Researcher: A glutamine on one strand of the target hydrogen-bonds to the backbone of our starting nanobody. The target is superoxide reductase from Methanosarcinaceae.

Target sequence: MTTTGTEEKVNKPLDPANLTEGEKKHIPVIEAPETVTAGEPFEVTITVGSIPHVMEEKHFIEWIELYLHNKLIGRKELSPSGEKAAKVTFRIEADEALIAIKEIETCRVRGVNICGNCGEKSVITNLHAVEKCNVHGVWESYRQIEVMSGEEKEEGKKCVWKA

Starting nanobody: EVQLVESGGGLVQPGGSLTLSCAASGFIFGDYVMAWYRQAPGKKRELVAYILARGKARYMKSVKGRFTISRDNAKNSVYLQMNSLRAEDTAVYYCAAFHPDRDEPYWGQGTLVTVSS

Predicted complex (target, then binder):
């Protein structure tokens, strides 16, 4: 689960169209493919932030966490002595279980189950990055990702809205 | 309050074109997957197309190559360009907004598209 251990409020941008300079330095930037296949590894790179954050003894990023579908899937502790940049690349894979095939017809599975054509099964969910600056607290960002099933297509299955 | 307002439906001849629009308000548009669904009389509401926040789009097989979904995040709007329309495309078309952290999407009221000679 999350291992932040912090009682600090998680900061978010107030206006995503008009970031302050402080937000640009702290909001994690998530680089990842838009679409991946369950069971196949892919890379996610998290950089803090769009304007580089310092890594100095009294002002640095302590750690970076990555969640997929609200499950902690990577964490890196950082130090100013070990890192020149607040940046980490995780090599991860999505679990086929995220694509709840039996429930795709209901569209009520956690995450967004959108099947455009019967036989192509996917879920749309979030990559979620969380980081802590020792001075400015905890910051987060989200990026949508589509996870395609690694299983063979089932002919004739319809993807309809339950109600 | 959340609103999705569809427009652009109407009567069109087979082979014709229409553009549907959906104007959204009351939520952070850039956080949502936008979709078009359609429902013909006596049938279940079915997915037509969806578009991720960053612009990746997918389509049902019967409309791929004929329909194009697009979005304008600055205008909080999503569009469906429908070309080479067929009688079987006749339906009420619904705009939908999905967020990965929510169980229920938001729905518009629908706009009727009739493809008939």
């Amino acid at each position: 689960m999350t291992t932040t251990g912090t009682e600090e409020k998680v900061n978010k941008p107030l206006d995503p169209a008009n970031l302050t300079e402080g937000e640009k330095k702290h909001i994690p930037v998530i680089e990842a493919p838009e679409t991946v296949t369950a069971g196949e590894p892919f890379e996610v790179t998290i950089t803090v932030g769009s304007i580089p954050h310092v890594m100095e003894e009294k002002h640095f990023i302590e750690w970076i966490e990555l969640y997929l579908h609200n499950k902690l899937i990577g964490r890196k502790e950082l130090s100013p002595s070990g890192e020149k940049a607040a940046k980490v690349t995780f090599r991860i894979e999505a679990d086929e279980a995220l694509i709840a095939i039996k429930e795709i017809e209901t569209c009520r599975v956690r995450g967004v189950n959108i099947c455009g054509n019967c036989g192509e099964k996917s879920v749309i969910t979030n990559l979620h990055a969380v980081e802590k600056c020792n001075v400015h607290g905890v910051w987060e960002s989200y990026r949508q990702i589509e996870v395609m099933s690694g299983e063979e297509k089932e002919e004739g299955k319809k993807c309809v809205w339950k109600a | 309050e959340v609103q999705l307002v569809e427009s652009g439906g109407g009567l069109v001849q087979p082979g014709g074109s229409l553009t549907l629009s959906c104007a959204a308000s009351g939520f952070i548009f850039g956080d949502y997957v936008m979709a078009w669904y359609r429902q013909a009389p006596g049938k279940k509401r079915e997915l037509v197309a969806y578009i991720l926040a960053r612009g990746k789009a997918r389509y049902m097989k019967s409309v791929k190559g004929r329909f194009t979904i697009s979005r304008d995040n600055a205008k909080n709007s999503v569009y469906l360009q429908m070309n080479s329309l067929r009688a079987e495309d006749t339906a009420v078309y619904y705009c939908a907004a999905f967020h990965p952290d929510r169980d229920e999407p938001y729905w518009g009221q629908g706009t009727l598209v009739t493809v008939s000679s």

What surrounds that glutamine?

Modeller: It is target Q144, met by the binder's CDR1 and CDR2 loops. Binder Y50 and R58 engage target E146, while target I114, I124 and W161 offer nonpolar surface. All structures and binding effects here are computed, not measured. Numbering is sequential along each chain, with no antibody scheme, and substitutions are always in the binder.

Researcher: What happens with Y50→M/R54→E/D101→L?

Modeller: Predicted binding is weaker than at the start. In CDR2, Y50 rests against target I114 and I124 and hydrogen-bonds to E146. Methionine lacks its ring and hydroxyl, which may matter, but the candidate has no reliable pose and no substitution can be singled out.

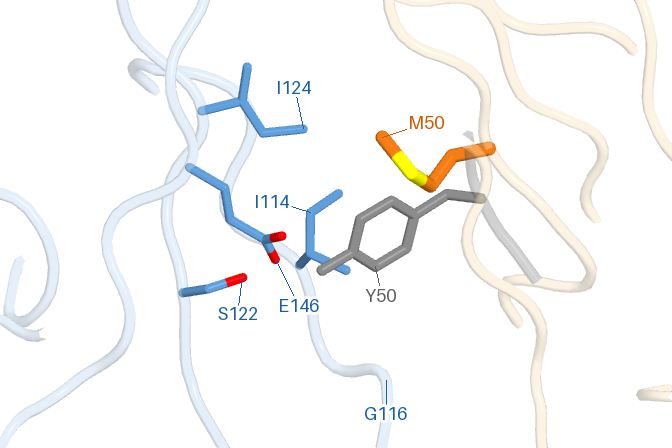
Y50→M near target I114, I124 and E146, with the old side chain gray, the new one orange and target residues blue. The close-ups each come from a single predicted structure, whose polar contacts are dashed; the description keeps to bonds found in a majority of the models.

Researcher: And L52→W/R58→Y/Y59→F/P105→N?

Modeller: A predicted loss against the start. In CDR2, L52 touches target I124 and R58 forms a salt bridge with target E146, while P105 in CDR3 meets target W161. Tyrosine cannot supply the bridge's positive charge, a possible cost, although the new arrangement is uncertain.

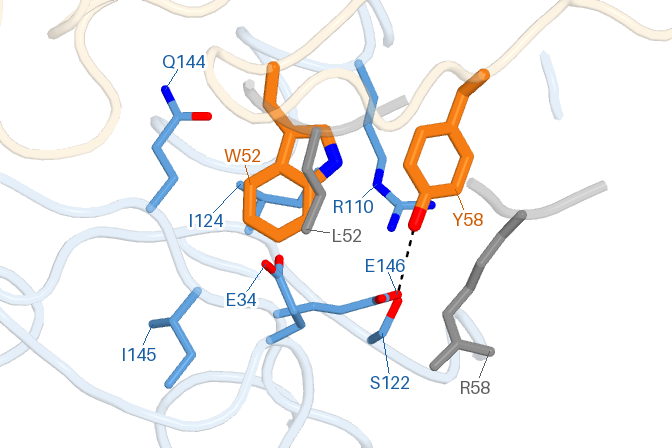
L52→W/R58→Y, with target residues including I124, Q144 and E146.

Researcher: How does D31→E/R54→K/D103→Q fare?

Modeller: It also weakens predicted binding. D31 in CDR1 bonds to target Q144 through its backbone, and D103 in CDR3 only grazes target R108. R54 in CDR2 lies near the similarly charged target R143, and lysine keeps that charge. Without a dependable pose, the loss stays unexplained.

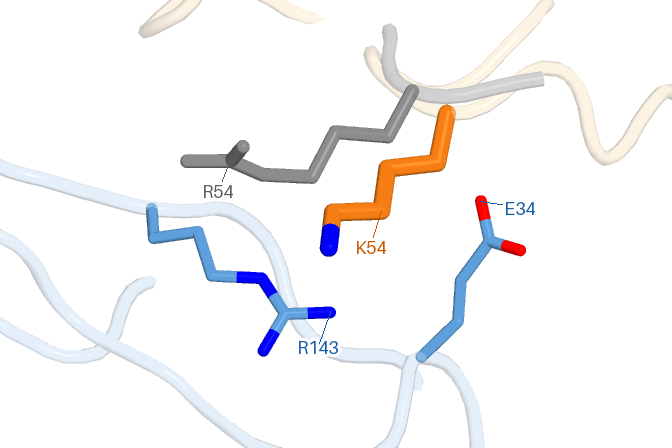
R54→K beside target E34 and R143.

Researcher: What about R54→A alone?

Modeller: That is a predicted gain, and it becomes the current lead. Alanine removes the positive charge beside target R143, plausibly easing repulsion, and its backbone bonds to target E34. The binder shifts, so target Q144 gains a backbone bond from binder V33 and loses the one from binder A53.

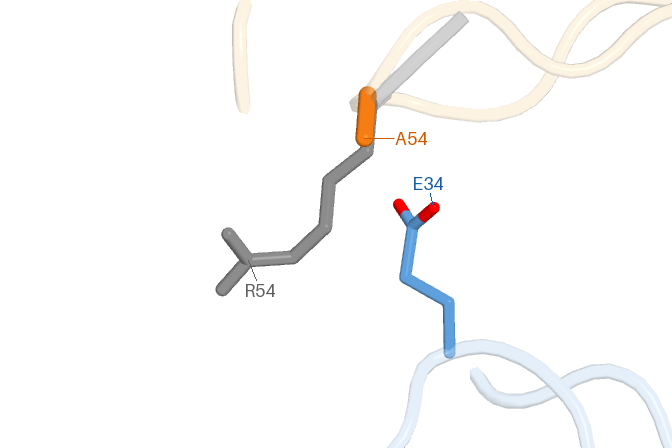
R54→A beside target E34, with the old binder laid onto the new pose.

Researcher: What does adding D101→F do?

Modeller: Predicted binding is far weaker. D101, in CDR3, has no persistent partner in the current lead, and the candidate cannot be placed with confidence, so the contacts offer no explanation.

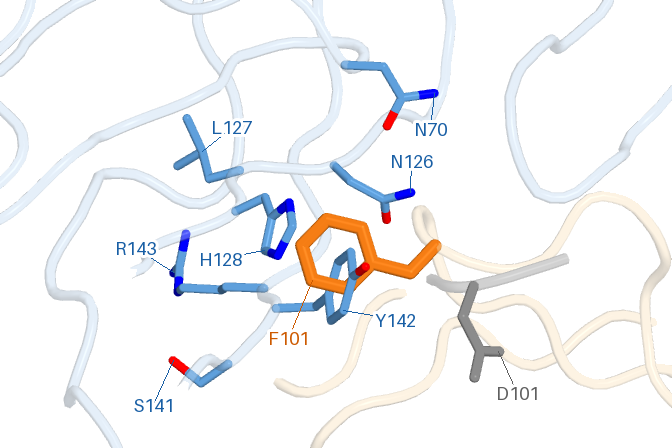
D101→F, with target residues including N70, N126 and Y142.

Researcher: And A54→G/F98→L/H99→N/P100→L?

Modeller: Predicted binding is stronger, and all four substitutions carry forward. In CDR3, P100 touches target Y142, whereas L100 reaches target R110, T125, N126 and Q144, with a backbone bond to R110. L98 keeps the backbone bond to target Q144 and adds contact with target G111, V112 and I124. G54 still bonds to target E34, and N99 has no lasting contact. The leucines may fit this surface better, though their contribution isn't isolated.

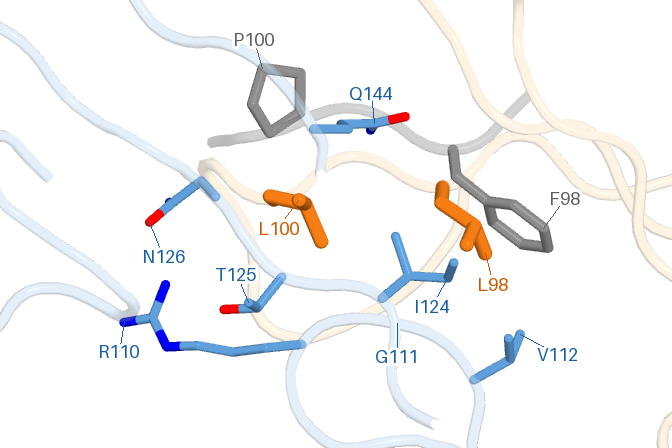
F98→L/P100→L among target R110, V112, I124, T125, N126 and Q144.

Researcher: How does I28→V/A53→R/G54→L/R58→W compare?

Modeller: It brings a large predicted loss. In the current lead, I28 in CDR1 lies against target P16 and A17, and R58 pairs with target E146. Tryptophan gives up that charge pairing, while R53 and L54 add bulk near target E34. Either could hurt, but there is no trustworthy pose to judge from.

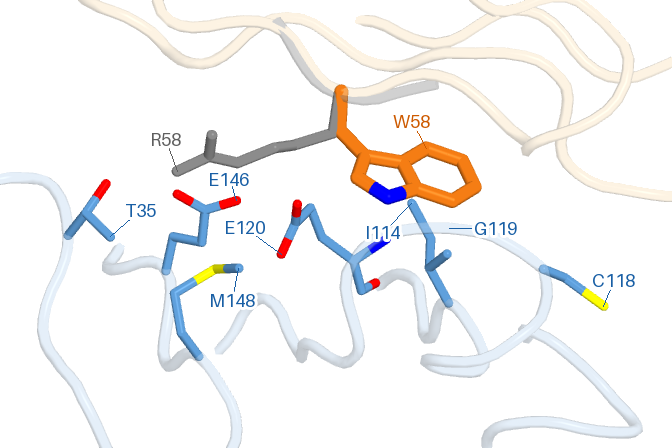
R58→W, with target residues including E120, E146 and M148.

Researcher: What comes of V33→A/D101→F/R102→L?

Modeller: A predicted gain, making this the current lead. In a shifted pose, F101 lies against target Y142, and L102 meets target H69, T125 and N126, where the arginine has no stable partner. A33 in CDR1 gives up valine's packing but retains the backbone bond to target Q144. Since D101→F alone is a large predicted loss in an earlier lead, its effect may depend on its neighbours.

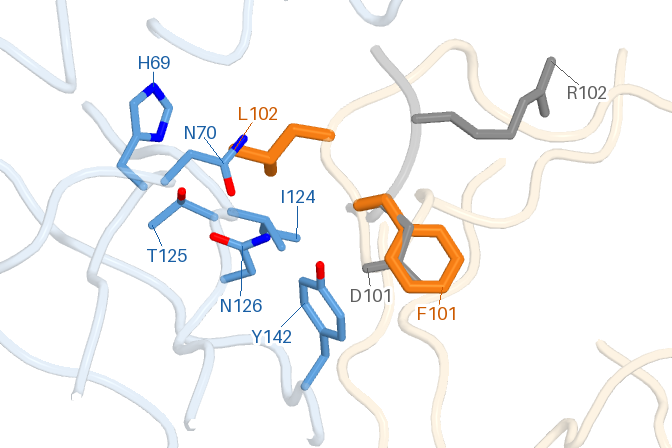
D101→F/R102→L near target H69, T125, N126 and Y142.

Researcher: What about A33→V/G54→R/L98→F/L102→Y?

Modeller: Predicted binding weakens. V33 and F98 both pick up target I124, but Y102 loses the leucine's contacts and R54 puts positive charge back beside target R143. Binder L52 also leaves target I124, and binder L100 leaves target R143. Those costs seem to outweigh the added packing.

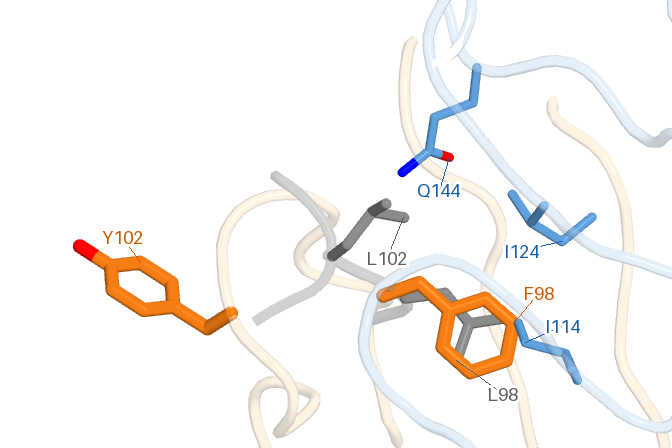
L98→F/L102→Y, with target I114, I124 and Q144.

Researcher: And I28→M/Y32→D/A33→S/N99→H?

Modeller: The result is a predicted loss. In CDR1, D32 and S33 add hydrogen bonds to target Q144, and M28 stays against target P16. However, the binder moves, and its L102 loses target H69 and T125. New polar bonds must repay the cost of shedding water, so they may not compensate for that packing.

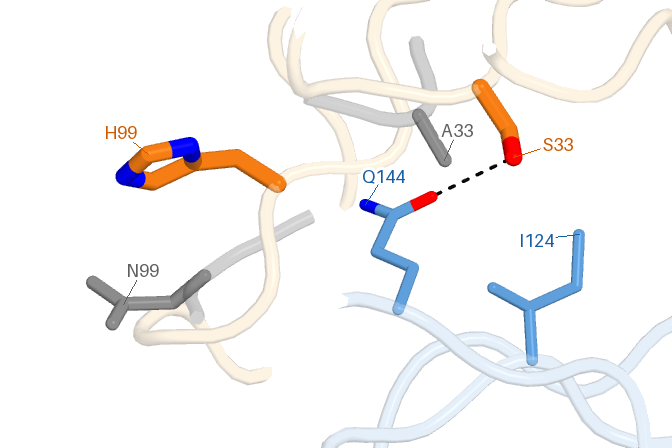
A33→S/N99→H, with target I124 and Q144.

Researcher: Does L52→I make a difference?

Modeller: Yes, predicted binding is weaker. L52 touches target E34, I124 and E146, while isoleucine keeps only E146 as the pose shifts. The side chains are equal in size, so branching nearer the backbone probably suits this spot less well.

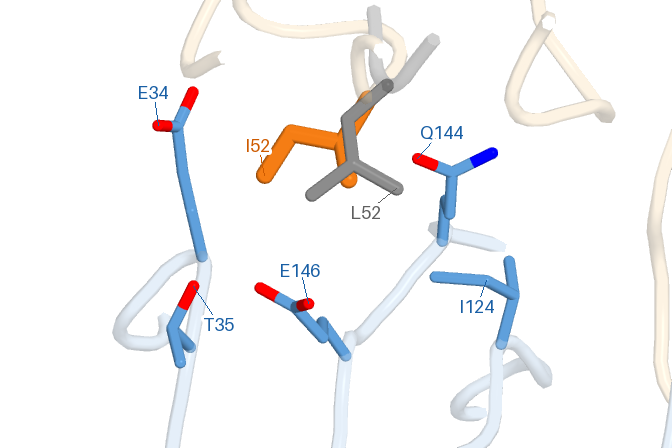
L52→I among target E34, I124 and E146.

Researcher: What does G54→P do?

Modeller: It causes a large predicted loss. Proline touches target E34 but loses glycine's backbone bond to it. The binder repositions, and despite new contacts elsewhere, its A33 loses the bond to target Q144 and its Y50 loses target S122 and I124. Proline has no backbone NH and restricts loop shape, either of which could explain this.

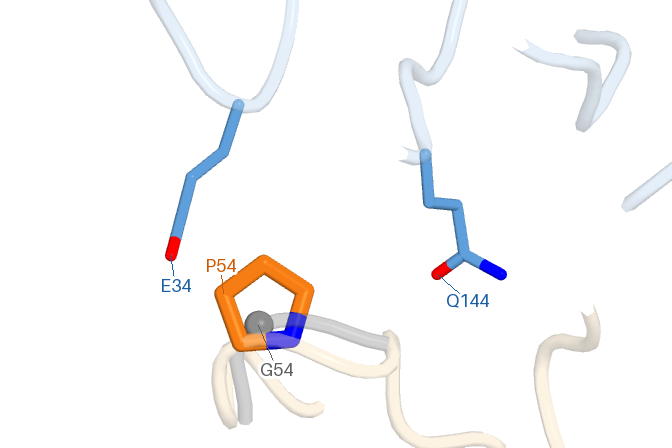
G54→P, with target E34 and Q144.

Researcher: How about Y50→F/Y59→V/E104→I?

Modeller: Predicted binding is essentially unchanged, and the current lead stays. F50 loses the hydrogen bonds to target S122 and E146, yet its ring remains against target I124 and E146 and adds I114. Neither V59 in CDR2 nor I104 in CDR3 holds a contact. The ring may matter more than the hydroxyl, though compensation is possible.

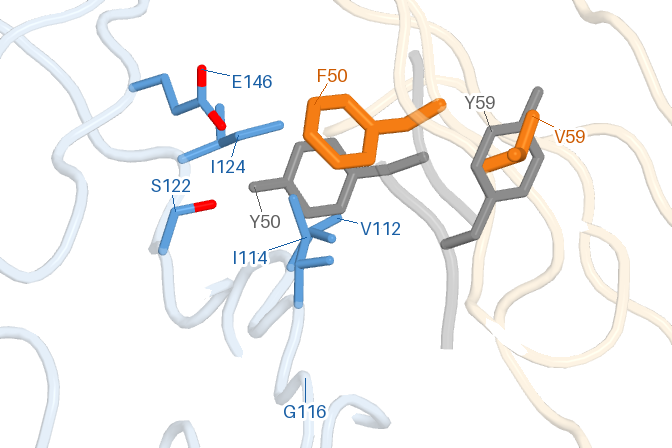
Y50→F/Y59→V, with target I114, S122, I124 and E146.

Researcher: And I28→F/R58→F/L102→I?

Modeller: Predicted binding is much weaker. F28 still meets target P16, but F58 loses the salt bridge to target E146, and I102 loses target H69, T125 and N126. The shifted pose also breaks bonds from binder Y50 to target S122 and from binder L100 to target N126. Charge at 58 and shape at 102 are both plausible causes.

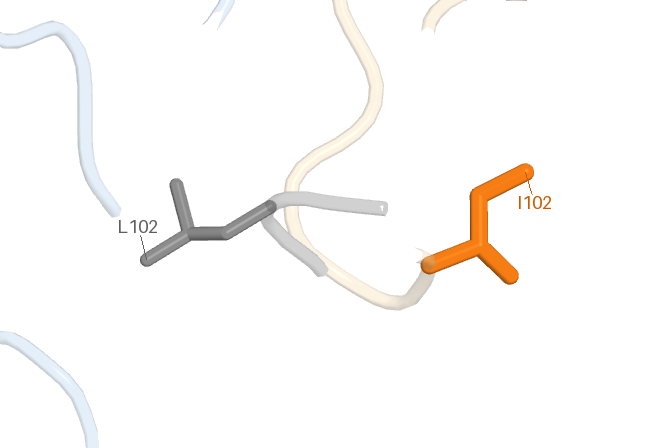
L102→I, with no target residue near enough to be drawn.

Researcher: What is the effect of L98→S?

Modeller: A large predicted loss. L98 bonds to target Q144 through its backbone, which serine could also do, so that contact doesn't explain it. A larger nonpolar side chain may support the shape of CDR3, but the candidate's placement is too uncertain to tell.

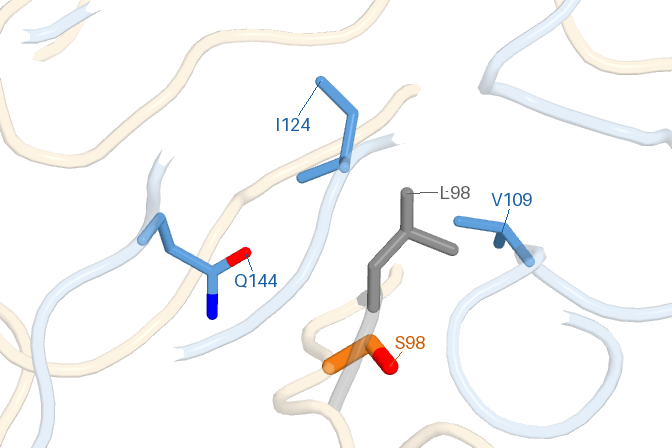
L98→S near target V109, I124 and Q144.

Researcher: What happens with I28→V/Y32→F/P105→L?

Modeller: This candidate has weaker predicted binding. V28 keeps target P16, and F32, like the tyrosine, only brushes target Q144. L105 loses proline's contact with target V109. As the pose shifts, binder L100 loses its bond to target N126 and contact with R143, and binder L102 leaves target H69. Proline may help hold CDR3 in place, though it isn't changed alone.

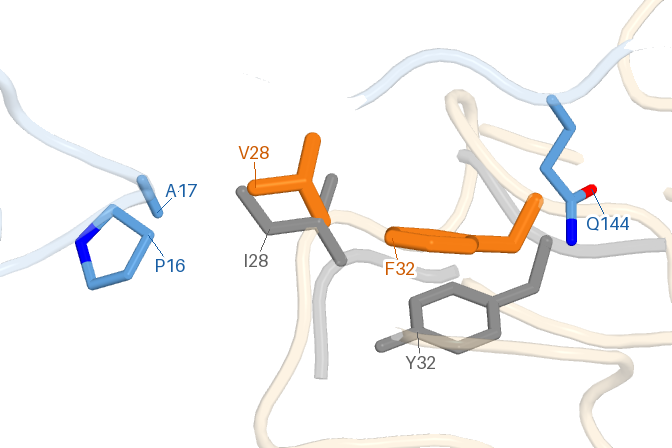
I28→V/Y32→F near target P16, A17 and Q144.

Researcher: Which design comes out best overall?

Modeller: The one carrying V33→A/R54→G/F98→L/H99→N/P100→L/D101→F/R102→L. Its predicted binding is far stronger than the starting nanobody's, with moderate confidence in the modelled interface.

Final nanobody: EVQLVESGGGLVQPGGSLTLSCAASGFIFGDYAMAWYRQAPGKKRELVAYILAGGKARYMKSVKGRFTISRDNAKNSVYLQMNSLRAEDTAVYYCAALNLFLDEPYWGQGTLVTVSS

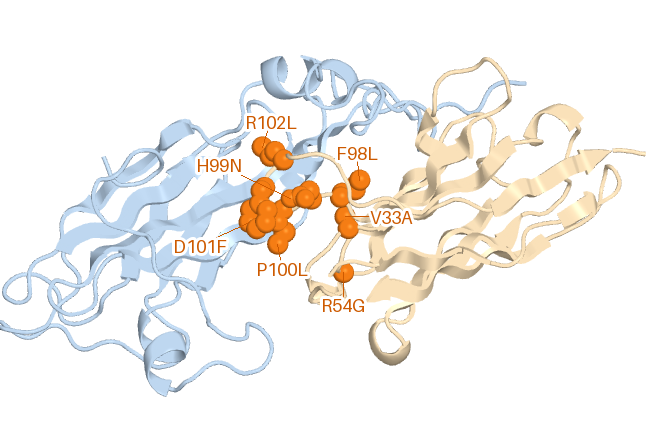
The whole final complex, with the target pale blue, the binder pale orange and side chains that differ from the start as orange spheres.

Researcher: So what does this target want from a binder?

Modeller: The predictions favor backbone hydrogen bonds from binder positions 33 and 98 to target Q144, accompanied by a largely nonpolar stretch of CDR3. That means leucine at 98, leucine at 100 along target Y142 to Q144, and leucine at 102 against target H69, T125 and N126. In that setting, phenylalanine at 101 meets target Y142, and proline at 105 meets target V109.

In CDR2, they favor an aromatic ring at 50 and leucine at 52 over target I124, alanine or glycine at 54 bonding to target E34, and arginine at 58 paired with target E146.

Single substitutions argue against arginine or proline at binder position 54, isoleucine at 52, serine at 98, and phenylalanine at 101 without the accompanying changes. Combined substitutions suggest, less firmly, avoiding an aromatic residue at 58 or trading the packing of binder L102 for extra hydrogen bonds.